Scientist: The starting design is a 73-residue minibinder against a bacterial polymerase beta nucleotidyltransferase domain-containing protein.

Target: MDHMIVQCLREAVPDLLAVYRFGSFGTDAERLESDLDIAFLAEASPSHVKRWRLAQEMATMFGREVDLIDLAQATTVFRMQVIAHGRRIWCADEVRVETYADYVFSSYARLNEERRWILQDIRERGNIYGG

Starting design: ARRAHRALLRVIASQDATDEQLIDAFNAYVFSLYEANGGSDDFSEATRSSIAFAADNVEGVILESRERRAARQ

Modelled complex:
């Protein structure tokens, strides 16, 4: 399955740099109801329409809903989550992809530094959910 | 719960989500966990940690969004 995912993206996205699987498809074993959560990095982002059409084509091909996220159009928090917790299934250029990852880590660290004053007001641990 | 979590991830990924959309998606996620827990807020440690992590991510996106608006001005 991963090989076919990469093939679809490589054909549709000419400057593809990396492909990631995020979420728990295949690891959480809810196979009949599992969606495909895919993120990619490219030199040139495809249009929103092209990305949406590709996701629909992949959904038809694999018989599942497909979320297809362009990392270049995503927030720093999401990029960090994919790179840190996702699974990279393909990479065109290790140096360029690792350089991007370093940039994301630095951006995320800066963002967390700005939040430290906000988090200082939360002296209790583990109780920030609704209530 | 998985559907609400995926919906939350989509909103977290979006550079165009409003603070209100982020908070609404977070609350929907927490509510789905409440339903999955038999209508109880007596969550496991793992669930409480997941909620705390989701809340932290929402706060981060809100901060980043405010920084982008400030930079445009």
């Amino acid at each position: 399955m991963d090989h076919m995912i990469v093939q679809c993206l490589r054909e549709a996205v000419p400057d593809l740099l990396a492909v990631y699987r995020f979420g728990s498809f295949g690891t959480d074993a809810e196979r009949l109801e599992s969606d495909l959560d895919i993120a990619f990095l490219a030199e040139a982002s495809p249009s929103h329409v092209k990305r949406w059409r590709l996701a629909q084509e992949m959904a038809t091909m694999f018989g599942r809903e497909v979320d297809l996220i362009d990392l270049a159009q995503a927030t720093t928090v999401f990029r960090m989550q994919v790179i840190a917790h996702g699974r990279r299934i393909w990479c065109a250029d290790e140096v360029r992809v690792e350089t991007y990852a370093d940039y994301v880590f630095s951006s995320y660290a800066r963002l967390n530094e700005e939040r430290r004053w906000i988090l200082q007001d939360i002296r209790e641990r583990g109780n920030i959910y609704g209530g | 719960a998985r559907r609400a979590h995926r919906a939350l991830l989509r909103v977290i990924a979006s550079q165009d989500a409003t603070d209100e959309q982020l908070i609404d998606a977070f609350n929907a996620y927490v509510f789905s966990l409440y339903e999955a827990n038999g209508g109880s807020d007596d969550f496991s440690e793992a669930t409480r940690s997941s909620i705390a992590f989701a809340a932290d991510n929402v706060e981060g996106v809100i901060l980043e969004s405010r920084e982008r608006r400030a930079a445009r001005q």

How does it sit?

Colleague: All structures and binding outcomes here are computed, not measured. From the binder's first helix, Arg6 and Arg10 pair with the target's acidic Asp35, Asp37 and Asp67, while binder Ile12, Ala13 and Gln15 meet the loop around target Thr75. The third helix lies across target Val77, Leu111 and Arg115.

Scientist: Gain, loss or no change from A13T with E59K?

Colleague: A large predicted loss, with no reliable pose. Binder Ala13 rests against target Phe78 and forms a backbone hydrogen bond with Thr75. Threonine may crowd that spot, and Lys59 may repel target Arg115.

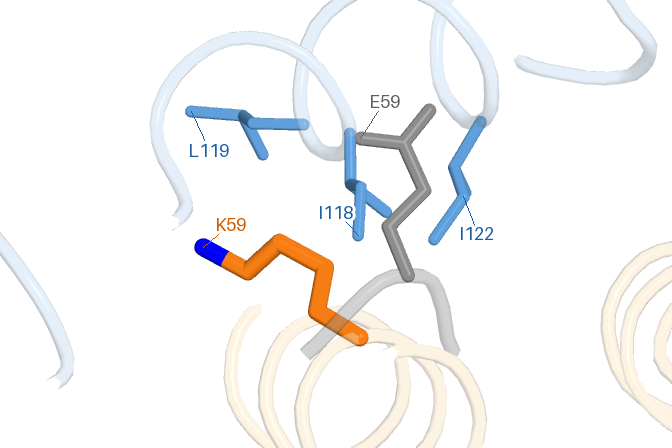
E59K beside target Ile118, Leu119 and Ile122, with the old side chain gray, the new orange and target residues blue. Throughout, dashed lines are the polar contacts of just the one model drawn; the text counts only contacts that most of the models share.

Scientist: Does binding rise after Q15E, I51R and E64L?

Colleague: No, it is predicted to fall sharply, leaving the placement uncertain. Leucine cannot reproduce binder Glu64's hydrogen bonds to target Thr76, and glutamate cannot donate Gln15's bond to the backbone of target Ala74. Binder Ile51 has no lasting contact to lose.

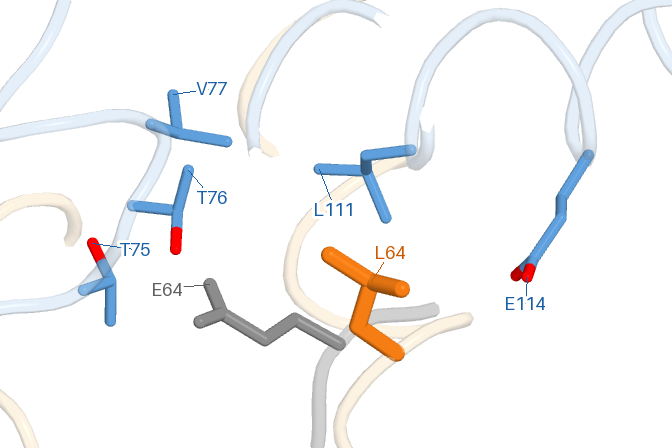
E64L, overlaid on the earlier pose, near target Thr75, Thr76 and Leu111.

Scientist: Would A13S with A55L make the binder better?

Colleague: Probably not; it looks far worse, with no convincing modelled complex. Binder Ala55 lacks stable target contacts, so polar serine against target Phe78 is a suspect, though either substitution could be responsible.

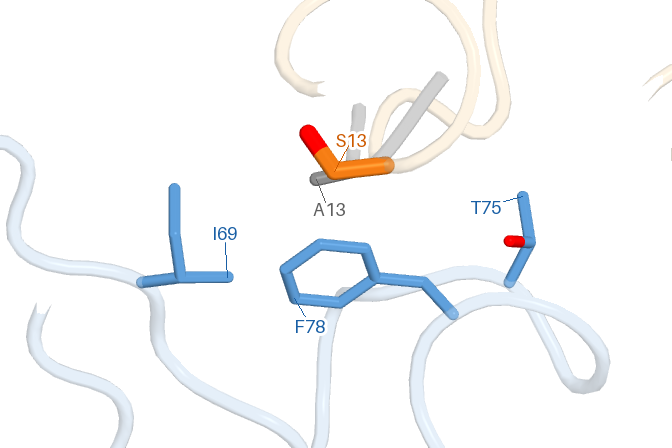
A13S beside target Ile69, Thr75 and Phe78.

Scientist: Is A13L with R48Y an improvement or a regression?

Colleague: A large predicted regression, again without a dependable pose. Binder Arg48 has no steady partner, whereas leucine at 13 might push the backbone away from target Thr75. The starting design remains the current lead.

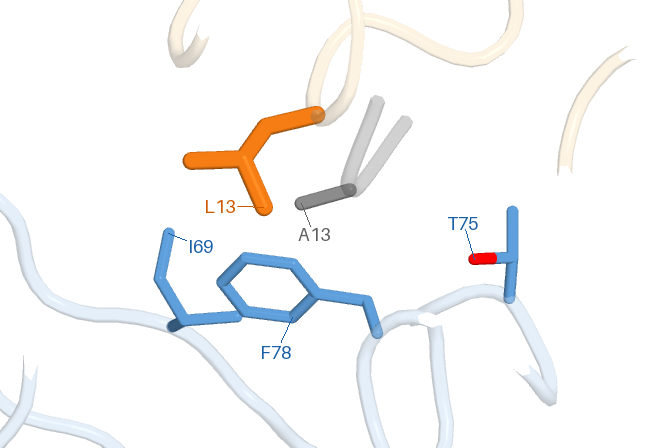
A13L beside target Ile69, Thr75 and Phe78.

Scientist: Gain, loss or no change from F53H, D56Q and E59D?

Colleague: A predicted gain, and this becomes the current lead. On the binder's third helix, His53 hydrogen-bonds to target Gln81, which phenylalanine only grazes. Gln56 gives up a salt bridge to target Arg115 but keeps the backbone bond, and both it and Asp59 now lie against that arginine. The closer fit may help, but no substitution earns credit alone.

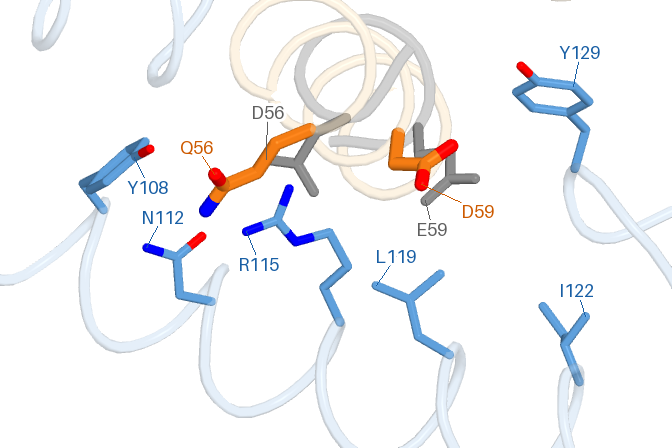
D56Q and E59D near target Asn112, Arg115 and Leu119.

Scientist: Does binding rise after Q56D and N57L?

Colleague: No, it stays about flat in the prediction, so the lead is unchanged. Binder Asp56 forms salt bridges with target Arg115 and Arg123. Leu57 keeps asparagine's contact with target Val77 but loses its hydrogen bond to Gln81. These effects may cancel.

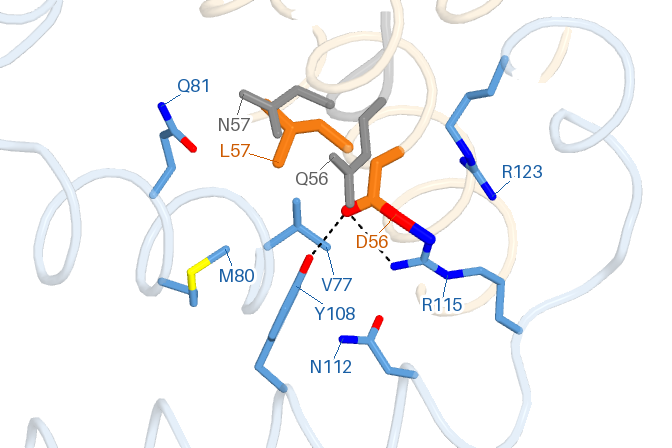
Q56D and N57L near target Val77, Gln81, Arg115 and Arg123.

Scientist: Would I12W with A13F make the binder better?

Colleague: Probably not; it looks far worse, and no clear binding mode is predicted. Both original residues touch target Phe78 and bond to Thr75 through their backbones. Two bulky rings may prevent such a close approach.

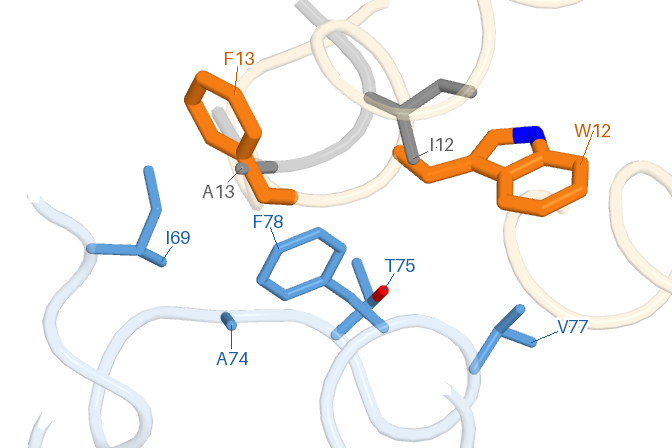
I12W and A13F near target Thr75, Val77 and Phe78.

Scientist: Is R6P with R68E an improvement or a regression?

Colleague: A large computed regression, with the pose unresolved. In the current lead, Arg6 pairs with target Asp35, Asp37, Glu65 and Asp67. Proline removes that charge and may distort the helix. Binder Arg68 has no consistent target contact.

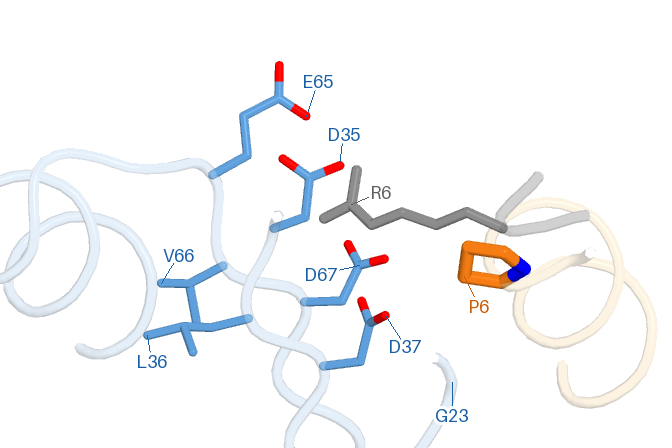
R6P, overlaid on the earlier pose, near target Asp35, Asp37, Glu65 and Asp67.

Scientist: Gain, loss or no change from L9M with A13Y?

Colleague: A large predicted loss, without a trustworthy structure. Methionine might disturb binder Leu9's contact with target Phe22, but crowding by Tyr13 would fit the other replacements of that alanine.

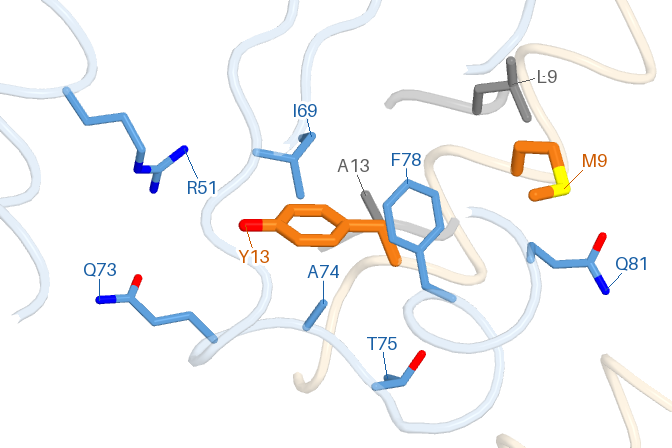
L9M and A13Y near target Ile69, Thr75 and Phe78.

Scientist: Does binding rise after D59Y and L63W?

Colleague: No, predicted binding falls steeply, and the binder finds no settled position. Its Asp59 and Leu63 both lean on target Arg115, with the leucine also reaching Leu111 and Glu114. Large aromatics may not fit between these helices.

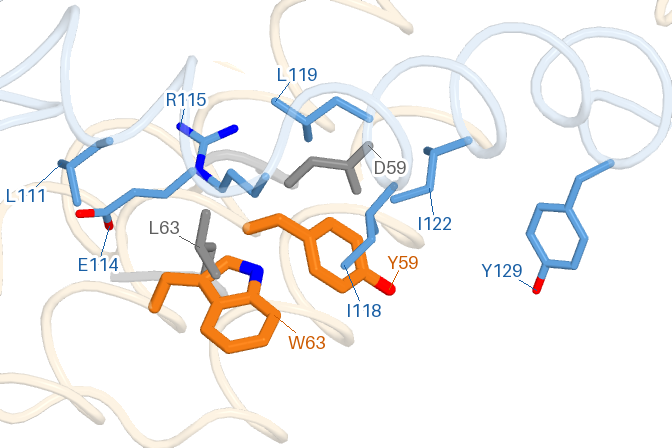
D59Y and L63W near target Leu111, Arg115 and Ile118.

Scientist: Would R6H, D59K and E64Q make the binder better?

Colleague: Probably not; the prediction is far worse and offers no reliable pose. Mostly neutral histidine would weaken binder Arg6's salt bridges, Lys59 brings positive charge toward target Arg115, and Gln64 may alter the hydrogen bonds to target Thr76. Their effects cannot be separated.

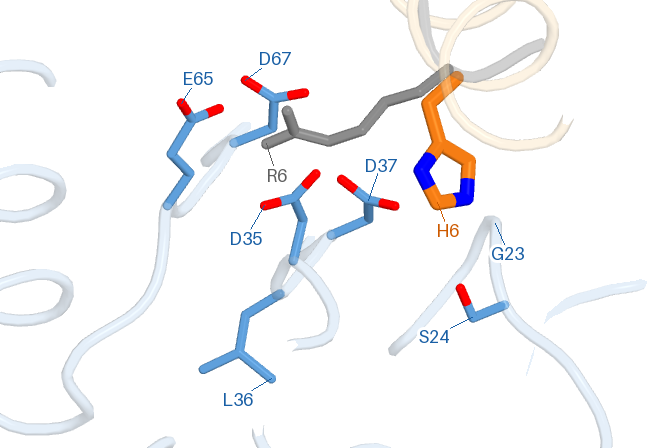
R6H, overlaid on the earlier pose, near target Asp35, Asp37 and Asp67.

Scientist: Is F26L with E67T an improvement or a regression?

Colleague: A large predicted regression, with no credible placement. The contacts don't explain it, since Thr67 should relieve glutamate's repulsion with target Glu114. Phe26, on the binder's second helix, has no regular target contact but might support the fold.

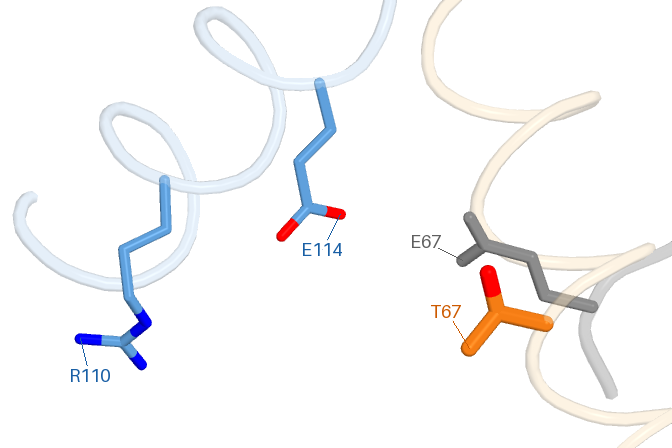
E67T beside target Arg110 and Glu114.

Scientist: Gain, loss or no change from H53N with L63I?

Colleague: A predicted gain, and both carry forward. Binder Ile63 keeps leucine's contacts with target Leu111 and Arg115 and trades Glu114 for Ile118, plausibly a better hydrophobic match. Binder positions 53 and 57 both lose hydrogen bonds to target Gln81, suggesting those are dispensable.

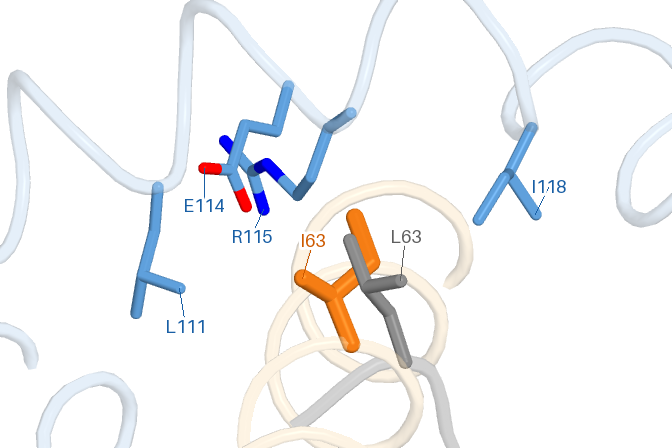
L63I among target Leu111, Glu114, Arg115 and Ile118.

Scientist: Does binding rise after Q56D and I63L?

Colleague: No, it is expected to fall. The pose shifts, and Asp56 only brushes target Arg115, losing Gln56's backbone bond there. Leu63 also leaves that arginine, and binder Glu67 loses a salt bridge to target Arg110. A nearby opposite charge evidently doesn't guarantee pairing.

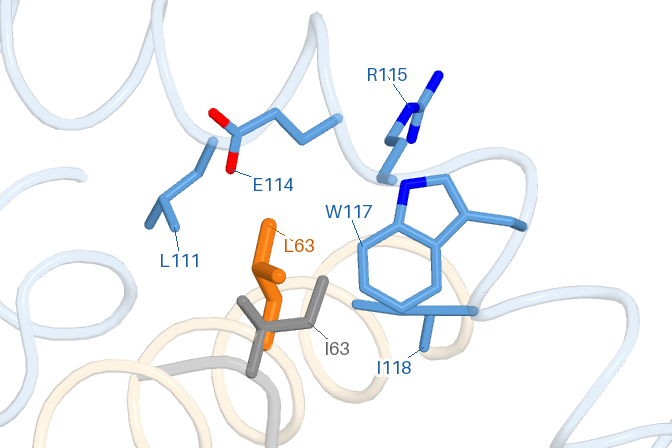
I63L among target Leu111, Glu114, Arg115 and Ile118.

Scientist: Would R6K with G60L make the binder better?

Colleague: Probably, yes; it is predicted to be far better and becomes the current lead. Binder Gly60 hardly reaches the target, but in a shifted pose Leu60 nestles among target Val77, Tyr108, Leu111, Asn112 and Arg115. Lys6 pairs with target Asp35, Asp37 and Asp67, where the preceding lead's arginine pairs only with Asp37. Filling a hollow and improving charge pairing could both contribute.

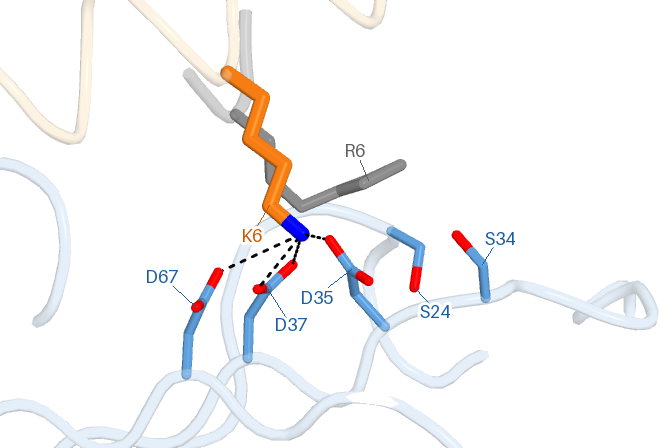
R6K near target Ser34, Asp35, Asp37 and Asp67.

Scientist: Is the L9K, D59E variant an improvement or a regression?

Colleague: A predicted regression, which the contacts leave unexplained. Binder position 9 still skims target Phe78, and Glu59 keeps aspartate's salt bridge to target Arg115. A charged lysine near a hydrophobic surface is one possible cost.

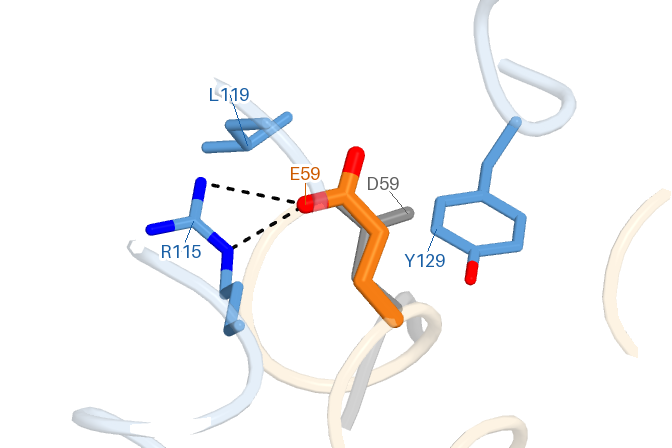
D59E beside target Arg115, Leu119 and Tyr129.

Scientist: Gain, loss or no change from L60F with E67K?

Colleague: A large computed loss. Phe60 occupies leucine's site but loses target Leu111, and binder Gln56 loses its hydrogen bond to target Asn112, so the ring may fit poorly. Lys67 pairs with target Glu114, but exchanges glutamate's salt bridge to Arg110 for repulsion.

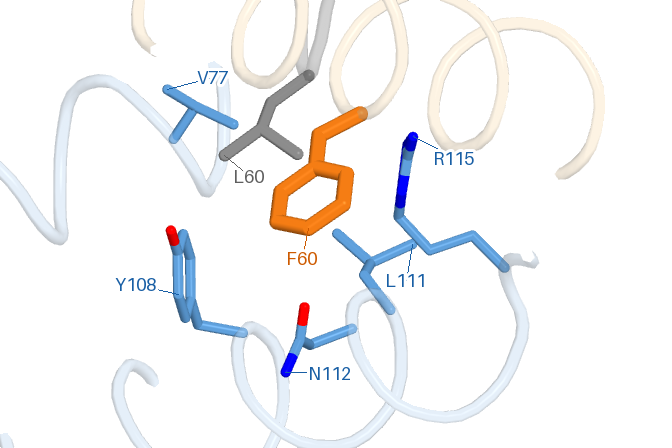
L60F among target Val77, Tyr108, Leu111, Asn112 and Arg115.

Scientist: Does binding rise after Q56D and E67L?

Colleague: No, modelled binding falls. Binder Asp56 trades the hydrogen bond to target Asn112 for a salt bridge with Arg115. Leu67 touches target Glu114 but cannot pair with Arg110. The new contacts apparently don't repay the lost ones.

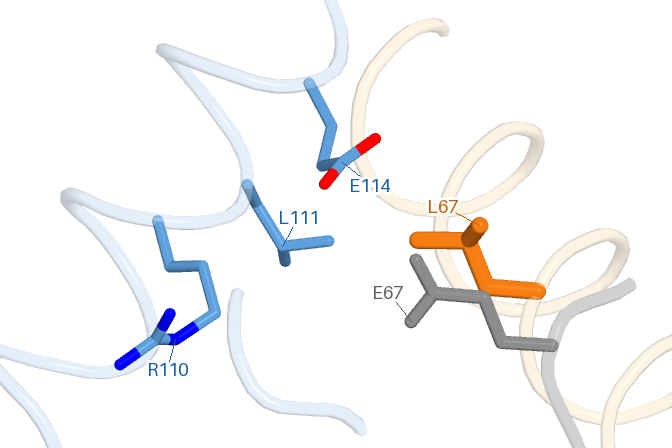
E67L beside target Arg110, Leu111 and Glu114.

Scientist: Would N57L, D59T and E67L make the binder better?

Colleague: Probably not; it looks far worse in the prediction. The substitutions remove, respectively, a hydrogen bond to target Tyr108 and salt bridges to Arg115 and Arg110. Binder Gln56 also lets go of target Asn112, and binder Leu60 of target Val77. Shedding several polar links may loosen the whole helix.

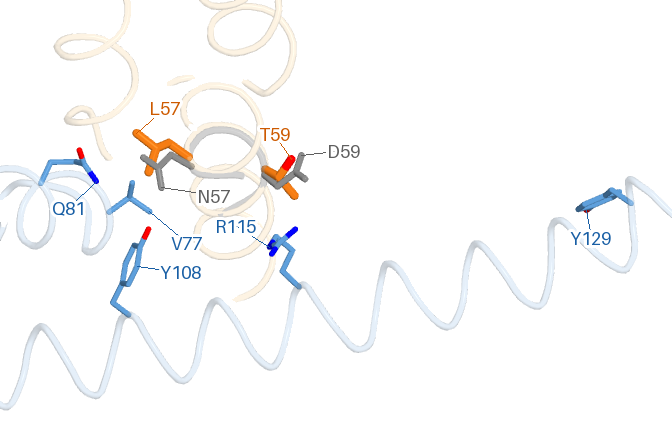
N57L and D59T near target Val77, Gln81, Tyr108 and Arg115.

Scientist: Which design is best overall?

Colleague: The variant that adds R6K and G60L, predicted to be far better than the start. It also carries F53N, D56Q, E59D and L63I.

Final design: ARRAHKALLRVIASQDATDEQLIDAFNAYVFSLYEANGGSDDFSEATRSSIANAAQNVDLVIIESRERRAARQ

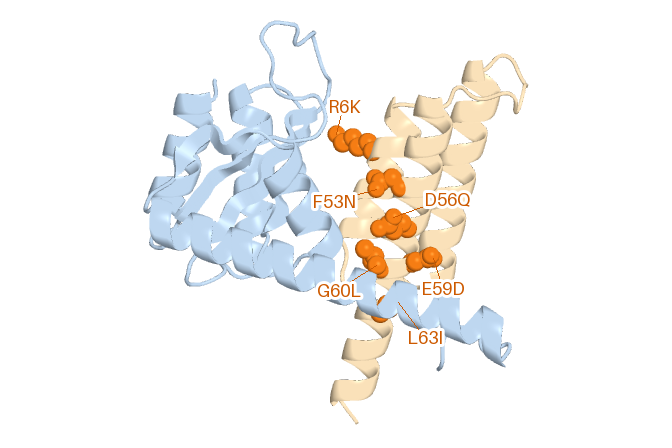
The final complex, with the target pale blue, the binder pale orange and side chains differing from the start as orange spheres.

Scientist: What does this target want from a binder?

Colleague: On the binder's first helix, the predictions favor a positive residue at 6, here lysine, facing target Asp35, Asp37 and Asp67. They also favor a small Ala13 against target Phe78, letting binder Ile12 and Ala13 bond through their backbones to target Thr75, with binder Gln15 holding the same loop.

On the third helix, they favor aliphatic side chains, with Leu60 between target Val77, Tyr108 and Leu111, and Ile63 toward target Ile118. Polar links surround them: binder Gln56, Asn57, Asp59, Glu64 and Glu67 meet target Asn112, Tyr108, Arg115, Thr76 and Arg110, respectively.

They disfavor enlarging binder position 13, removing the charge at 6, placing lysine at 59 or aromatics at 60 and 63, and stripping several polar links together. Every variant combines substitutions, so each single-position preference remains an inference.